The target was dTDP-glucose pyrophosphorylase from Lactobacillales, represented by a sequence that may be only one domain of the protein. Its binding site combined a helical face, where nonpolar side chains lay among polar and charged ones, with adjoining strands and loops. The binder was a 63-residue minibinder that engaged this surface through two helices.

Target sequence: MTEIVIPLTAFILPMKKQGKMRLVKMTLNNWIMIHGMRAGRMIANKRKHQIQAKIMPLVDQAMVDGLAPIGAKTKFKFDWYLPDRRTDLDNWTFTHKFIFDAFQASSVRGQVFMPNDNLNFVVATYDDFRGIDKDNPRVEINWEN

Starting binder sequence: SLAFNIGRVFLYLVAELQEATRGDLEDDDGDSADEKRATIEEAARFYAKSFRQHVAALERYAR

Computed backbone of the complex, before any changes:
């Protein structure tokens, strides 16, 4: 059994919203809102790269420690420890987008962690709300292949 | 190594904070000096917490 743990703060970025600096969760609703802004595609792309840059060291370190790359059809389990109840689970599960992109971008010694996120590699995702953890909000990712 | 990836996270978080505080993303620049300071302090507290959480996550893989 293998595991990647990502702090949910990886998906939170300061942005000006309605004239104020706010900590914005890059969940589905806020992602849609950003794309409706002037220059929204450019802002969204920048935020995507910032999120990926925070995830990649976690994956790379796991690979250094012996985590095997994803080389076959894989079923992923996401266990969510949320910071509060204000954002629904389905909004958080949108962040699979960033997670799988980071999995494809991470490599150690020339070996990429996950070659692609198509149906040759990602065949199921399961999401479970595990509770509230205000001090250590995170998603724990485990898989079988 | 663990030290290398801790350093990566630190540098990425610092770069992200600097982008958030520069105001060159065409957000409203009418904020007073006090409002800008309060914003920077709030973001800095957030990133300190984020750094500790990322280090804790990275340490799961330490040997």
């Amino acid at each position: 059994m293998t595991e990647i743990v990502i702090p949910l703060t990886a998906f939170i970025l300061p942005m000006k919203k309605q004239g104020k600096m706010r900590l914005v969760k890059m969940t589905l609703n806020n992602w849609i809102m950003i794309h409706g802004m002037r220059a929204g595609r450019m802002i969204a792309n920048k935020r995507k790269h910032q999120i990926q840059a925070k995830i990649m060291p976690l994956v790379d370190q796991a690979m250094v420690d012996g985590l095997a790359p994803i080389g076959a059809k894989t079923k992923f389990k996401f266990d969510w420890y949320l910071p509060d109840r204000r954002t629904d689970l389905d909004n958080w599960t949108f962040t699979h987008k960033f997670i799988f992109d980071a999995f494809q971008a991470s490599s150690v010694r020339g070996q990429v962690f996950m070659p692609n996120d198509n149906l040759n590699f990602v065949v199921a995702t399961y999401d479970d709300f595990r509770g509230i953890d205000k001090d250590n909000p995170r998603v724990e990712i485990n898989w079988e292949n | 190594s663990l030290a290398f990836n801790i350093g990566r996270v630190f540098l990425y978080l610092v770069a992200e904070l600097q982008e958030a505080t520069r105001g060159d993303l065409e957000d409203d620049d009418g904020d007073s000096a006090d409002e800008k300071r309060a914003t920077i302090e709030e973001a800095a507290r957030f990133y300190a917490k984020s750094f500790r959480q990322h280090v804790a996550a990275l340490e799961r893989y330490a040997r």

None of these binders was made or assayed, so all structures and outcomes are predictions. Each variant carried one replacement and was compared with the working design, the best design up to that point.

R8K changed an arginine in the binder's first helix that lay against target Pro57 and formed a salt bridge with Asp60. Computed against the starting design, the effect on binding was negative. Lysine kept the salt bridge and hydrogen-bonded to the backbone of target Ser107, but it left Pro57, and packing on target Ala10, Lys46 and Gln50 lapsed elsewhere. Charge alone seemed insufficient here, perhaps because arginine also offered a broader packing surface.

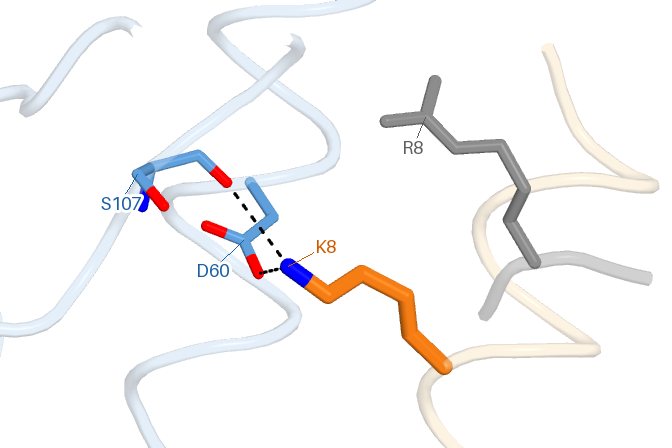
R8K near target Asp60 and Ser107, with the old binder laid onto the new pose, the old side chain in gray, the new one in orange and target residues in blue. Each close-up shows one of several predicted models, with close polar atoms joined by dashes; the text follows the consensus of the predictions, so the two can differ.

N5Y replaced a first-helix asparagine that touched target Pro57 and hydrogen-bonded to Gln61. When the variant was set against the working design, its predicted binding was inferior. Tyrosine spread over target Pro57, Asp60, Gln61 and Val64, but the hydrogen bond disappeared, and binder Leu2 and Tyr61 both lost contact with Gln61. The wider footprint apparently did not repay the disturbance around that glutamine.

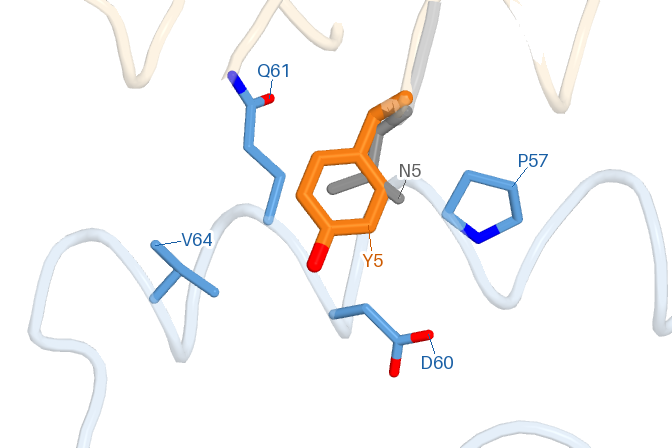
N5Y with target Pro57, Asp60, Gln61 and Val64.

N5R exchanged the same asparagine, the partner of target Gln61, for a long, positively charged side chain. For this variant, modelled binding was lower. Arginine lay along target Pro57, Asp60 and Gln61 without forming a salt bridge or preserving the hydrogen bond. The backbone of binder Leu2 also lost its bond to Gln61, and binder Arg8 left Pro57, suggesting that the compact amide fitted better among its neighbours.

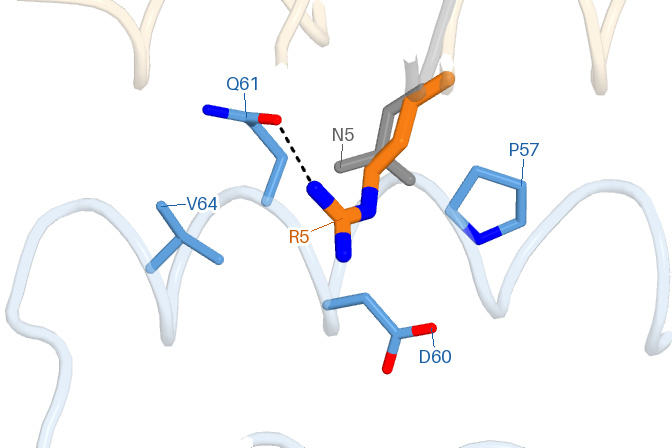
N5R beside target Pro57, Asp60, Gln61 and Val64.

Y12F removed the hydroxyl from a first-helix tyrosine resting on target Ala53 and Pro57. The prediction was that binding would be essentially unchanged, and the replacement was not kept. Phenylalanine touched only Ala53, while binder Glu16 lost its packing on target Gln50. The hydroxyl therefore seemed to contribute little.

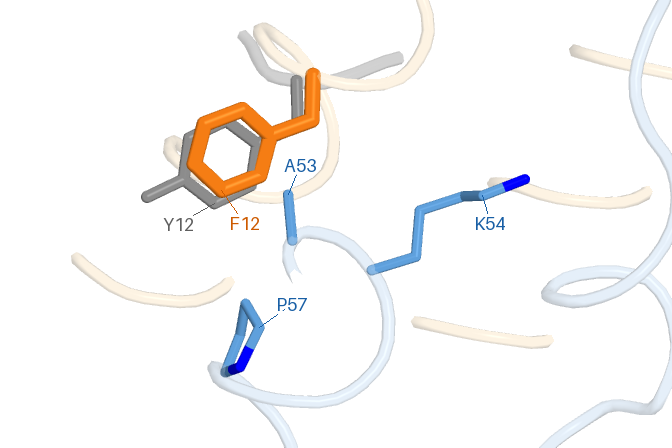
Y12F with target Ala53, Lys54 and Pro57.

T39R altered the binder's second helix, where threonine had touched Met21 on a target strand. Predicted binding was enhanced, and the variant became the working design. Arginine lay against target Lys20 instead, and binder Glu19 ceased to pack on target Lys46. Since arginine and lysine are both positive, their pairing offered no obvious explanation, although the longer side chain may have reached the strand more effectively.

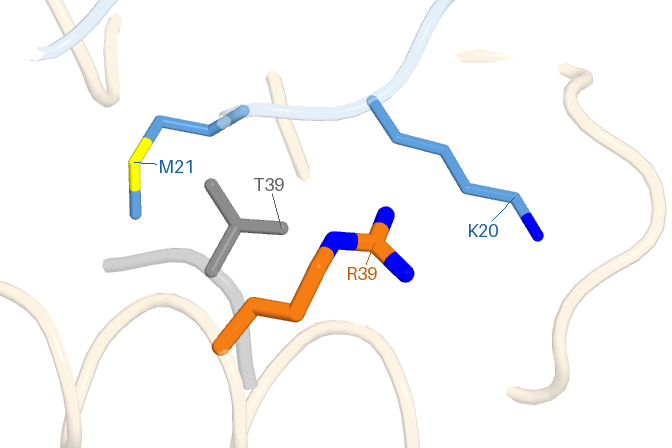
T39R beside target Lys20 and Met21.

E19W put tryptophan in place of a first-helix glutamate that, in the new working design, formed a salt bridge with target Lys46 and a hydrogen bond with Gln50. The computed effect on binding was strongly negative. Tryptophan met target Pro14 and made neither polar interaction. The binder also shifted on the target, and its Tyr61 lost contact with target Asp65. A bulky neutral ring was probably a poor substitute for a carboxylate facing a lysine and an amide.

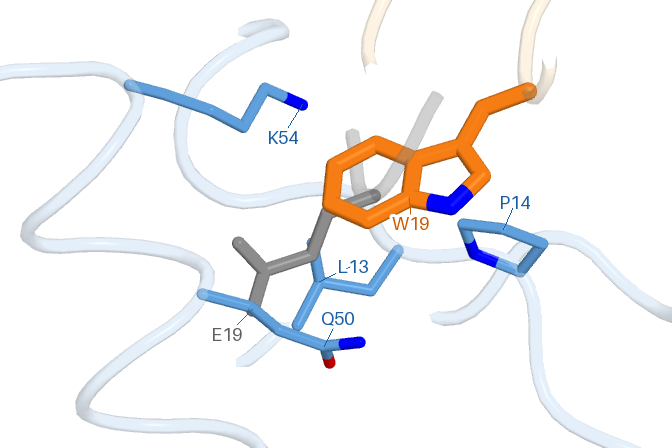
E19W with target Leu13, Pro14, Gln50 and Lys54, the old binder superimposed on the new pose.

Y61F took the hydroxyl from the tyrosine at the end of the second helix. That residue had nestled among target Met1, Ile4, Gln61, Ala62 and Asp65 and hydrogen-bonded to the backbone of Val5. Set against the working design, the variant was far inferior in predicted binding. It could not be placed reliably on the target, so no new contacts could be assigned. The size of the loss suggested that the hydroxyl anchored this end of the binder to the target's main chain.

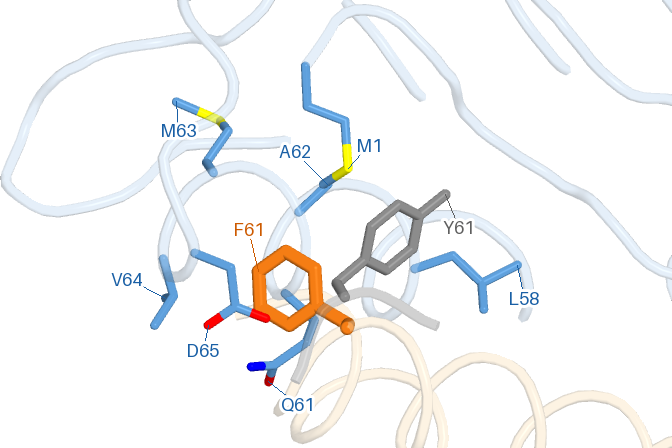
Y61F laid onto the earlier design's pose, with target residues including Met1, Leu58, Gln61, Ala62 and Asp65.

N5I introduced a branched hydrocarbon where binder Asn5 touched target Pro57 and bonded to Gln61. Expected binding was lower. Isoleucine contacted both residues but had no side-chain group for hydrogen bonding. Binder Leu2 lost its backbone bond to Gln61, and binder Arg8 and Leu58 left Pro57, although binder His54 gained a bond to the backbone of target Lys54. Aromatic, charged and aliphatic replacements had now all broken the hydrogen bonding to Gln61, the likeliest common cause of their results.

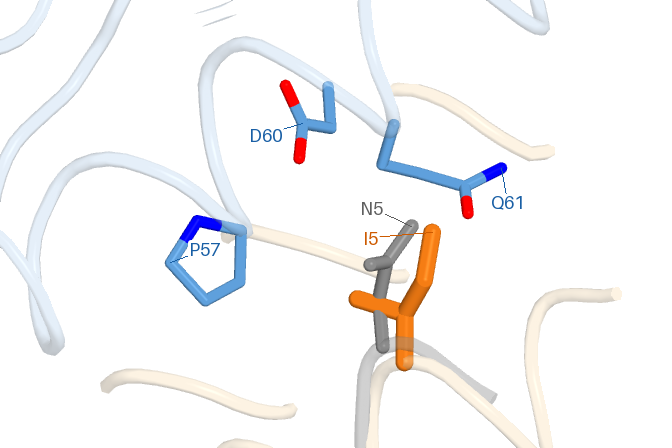
N5I with target Pro57, Asp60 and Gln61.

Y12A reduced binder Tyr12, which by then touched only target Ala53, to a methyl side chain. The replacement was predicted to strengthen binding, and it was carried forward with T39R. Alanine kept the contact with Ala53 and added none, so the contacts did not explain the gain. One reading, consistent with the neutral Y12F result, was that either ring was more bulk than this position needed and that alanine, which also favors helices, sat more comfortably.

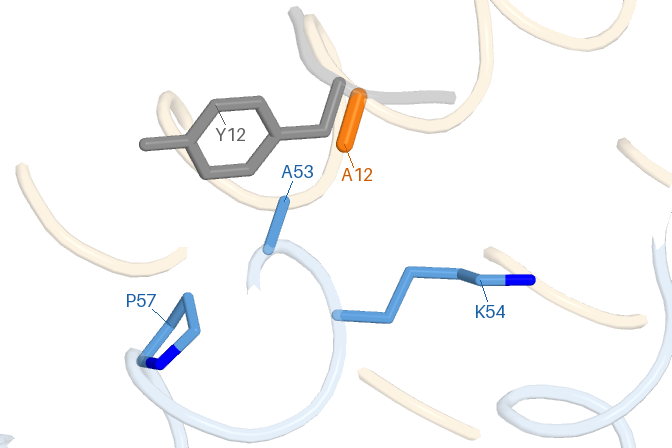
Y12A opposite target Ala53, Lys54 and Pro57.

K49Y concerned a second-helix lysine that reached a target loop, bonding to the backbone of Lys134 and touching Asp135. Modelled binding was largely unaffected, and lysine stayed. Tyrosine preserved the backbone hydrogen bond and leaned on target Thr9 instead of Asp135. Both side chains can donate a hydrogen bond far from the helix, which may have made them interchangeable.

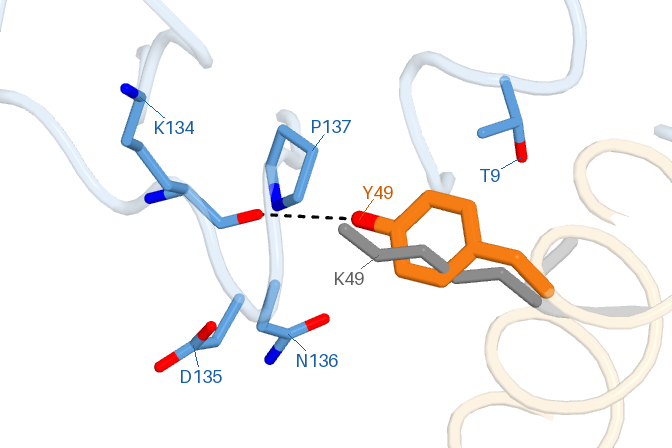
K49Y with target Thr9 and the loop from Lys134 to Pro137.

D27S replaced an aspartate in the loop between the binder's helices, where it formed a salt bridge with target Lys16. The computed outcome was flat for binding, and aspartate remained. Serine made no persistent contact with the target. The bridge was presumably worth little in this design, as is common when an ion pair on a loop competes with water.

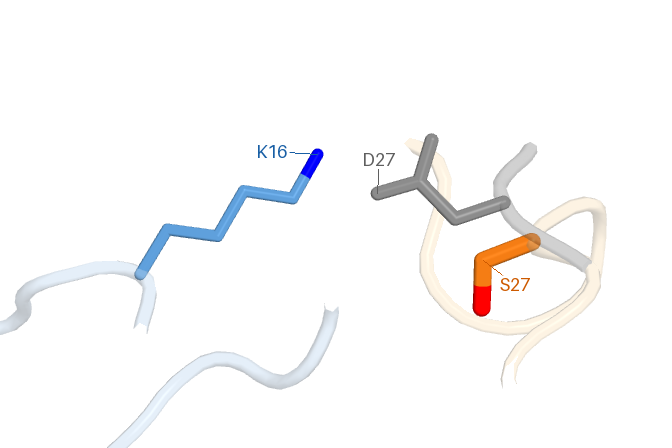
D27S near target Lys16.

F46M substituted a flexible side chain for a second-helix ring seated on target Thr9, Ile12 and Leu23. In predicted binding the variant was indistinguishable from the working design, which kept phenylalanine. Methionine covered the same residues. Elsewhere, binder His54 gained a bond to the backbone of target Lys54, and binder Ala57 left target Pro7. This patch appeared to accept nonpolar bulk whether or not it was aromatic.

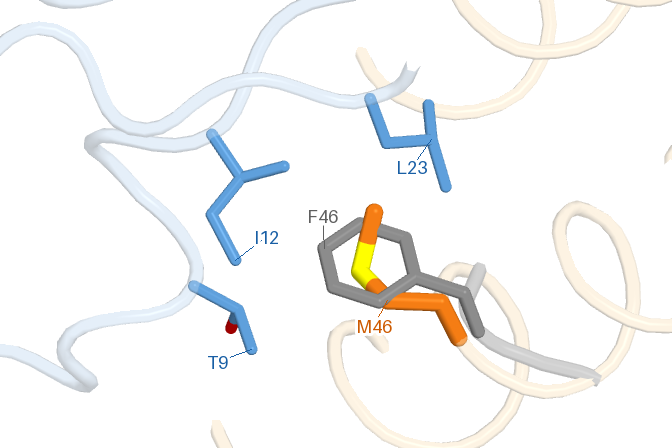
F46M against target Thr9, Ile12 and Leu23.

A20M lengthened a first-helix alanine that touched target Pro14. Predicted binding held steady, and the replacement was not adopted. Methionine retained Pro14 and extended to target Met21 and Arg22. The cost of ordering a flexible chain may have cancelled the benefit of covering more surface.

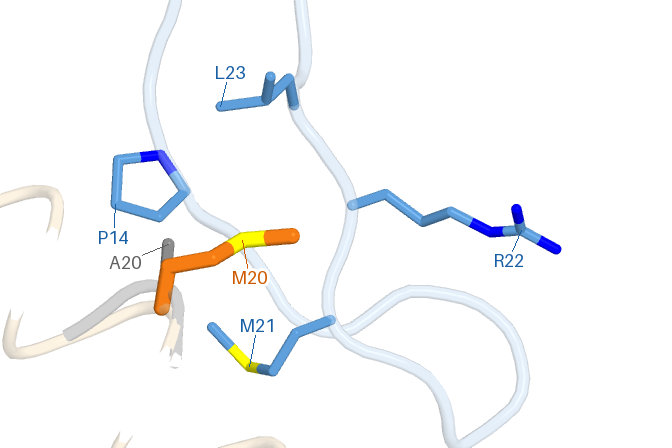
A20M with target Pro14, Met21, Arg22 and Leu23.

V9F enlarged a first-helix valine that sat on target Pro57. The replacement was expected to weaken binding. Phenylalanine left the proline for target Lys54, and the surrounding contacts rearranged. Binder Asn5, Glu16 and Tyr47 gained some packing, but binder Glu16 and Glu19 both left target Pro14, and Glu19 lost a salt bridge with target Arg47. The ring was probably too large for the space that valine had filled.

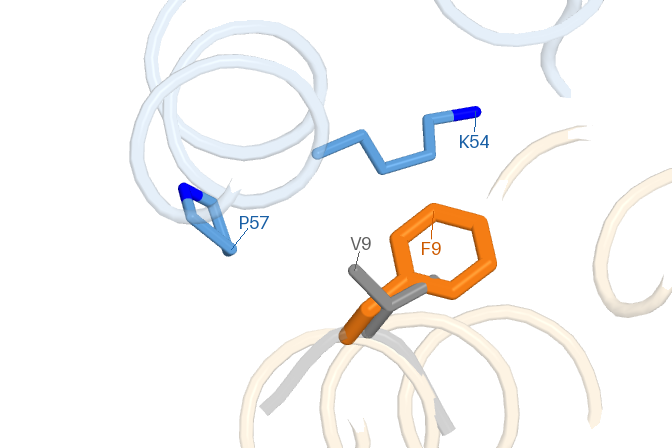
V9F beside target Lys54 and Pro57.

A62E placed a negative charge near the binder's C terminus, where alanine only grazed target Asp65. Computed binding was essentially unaffected, and alanine was retained. Glutamate likewise made only glancing contact, so the position probably lay too near the edge of the interface for the like charges to matter.

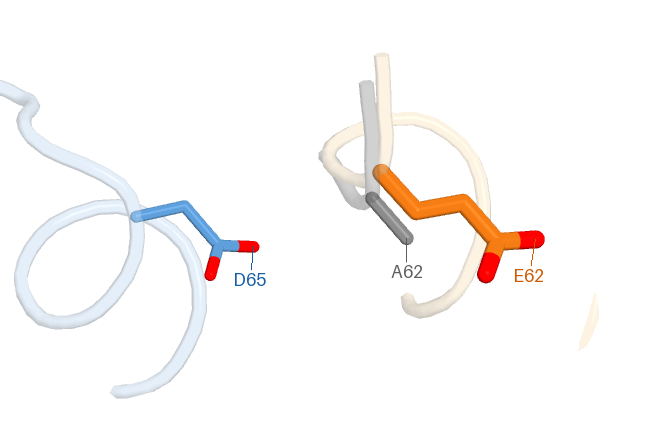
A62E near target Asp65.

D24I exchanged an aspartate late in the first helix, lying against target Met21, for a nonpolar residue. The computed effect on binding was positive, and D24I joined T39R+Y12A in the working design. Isoleucine also rested on Met21, and the adjacent binder loop became more engaged. Its Asp27 now touched target Lys20 and bonded to the backbone of Met21, and its Asp29 formed a salt bridge with Lys20, while binder Ala20 left target Pro14. A hydrocarbon probably suited methionine better than a carboxylate had, and the new loop contacts may have added to the gain.

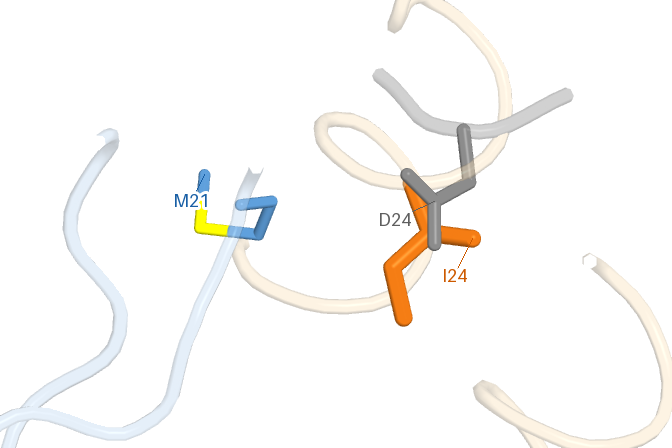
D24I against target Met21.

S50Q lengthened a second-helix serine that touched and hydrogen-bonded to target Thr9. Compared with the working design, the variant had about the same predicted binding, and serine stayed. Glutamine lay against Thr9, bonded to its backbone and also bonded to target Lys54. Binder Gln53 gained a hydrogen bond to Thr9, and binder His54 came to rest on Lys54. The added bonds may merely have replaced those that the polar groups would otherwise have made with water.

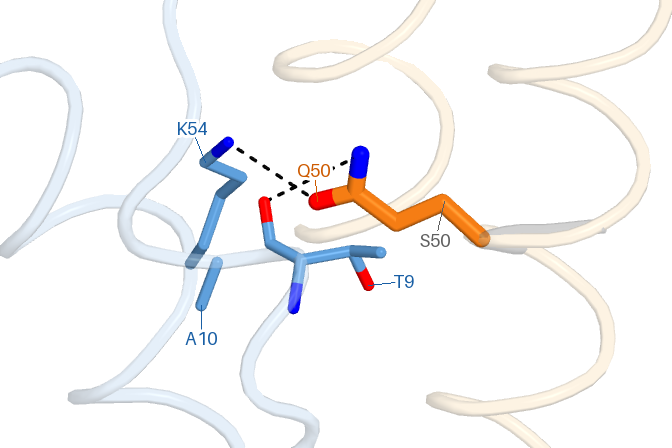
S50Q with target Thr9, Ala10 and Lys54.

The best design overall was Y12A+D24I+T39R. It ranked far above the starting design in predicted binding, and its interface was modelled with confidence.

Final binder sequence: SLAFNIGRVFLALVAELQEATRGILEDDDGDSADEKRARIEEAARFYAKSFRQHVAALERYAR

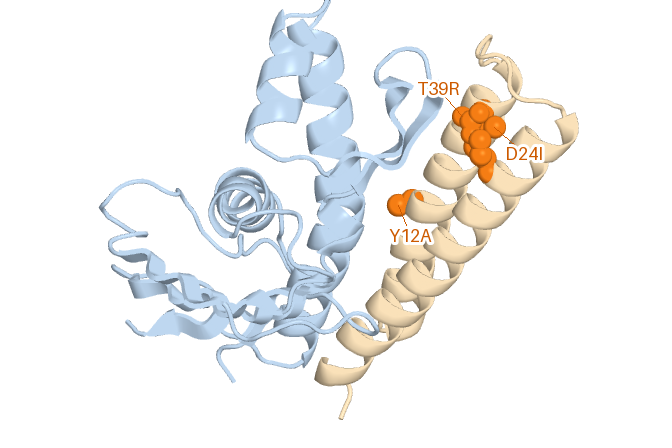
The whole final complex, with the target in pale blue, the binder in pale orange and the side chains of Y12A+D24I+T39R as orange spheres.

For this target, the predictions above all favored keeping binder Tyr61 and Glu19. The tyrosine packed against a target helix while bonding to the backbone of target Val5, and the glutamate faced target Lys46, Arg47 and Gln50, although only tryptophan was tried in its place. Around target Pro57, the preferred binder residues were Asn5 for its hydrogen bond to target Gln61, Arg8 for packing combined with a salt bridge to target Asp60, and the compact Val9. Opposite target Ala53, alanine at binder position 12 was preferred to an aromatic ring.

Along the target strand bearing Lys20 and Met21, the predictions favored nonpolar Ile24 and long Arg39 on the binder. In the final model that arginine bonded to the backbone of Met21 despite the like charge of Lys20 nearby. Binder position 46 accepted either phenylalanine or methionine, positions 49 and 50 accepted other hydrogen-bonding side chains, and the replacements at 20, 27 and 62 made little difference. The changes to avoid, on these predictions, were removing the Tyr61 hydroxyl, putting large rings at positions 9 or 19, shortening Arg8 to lysine, and trading the hydrogen bond of Asn5 for a larger contact surface.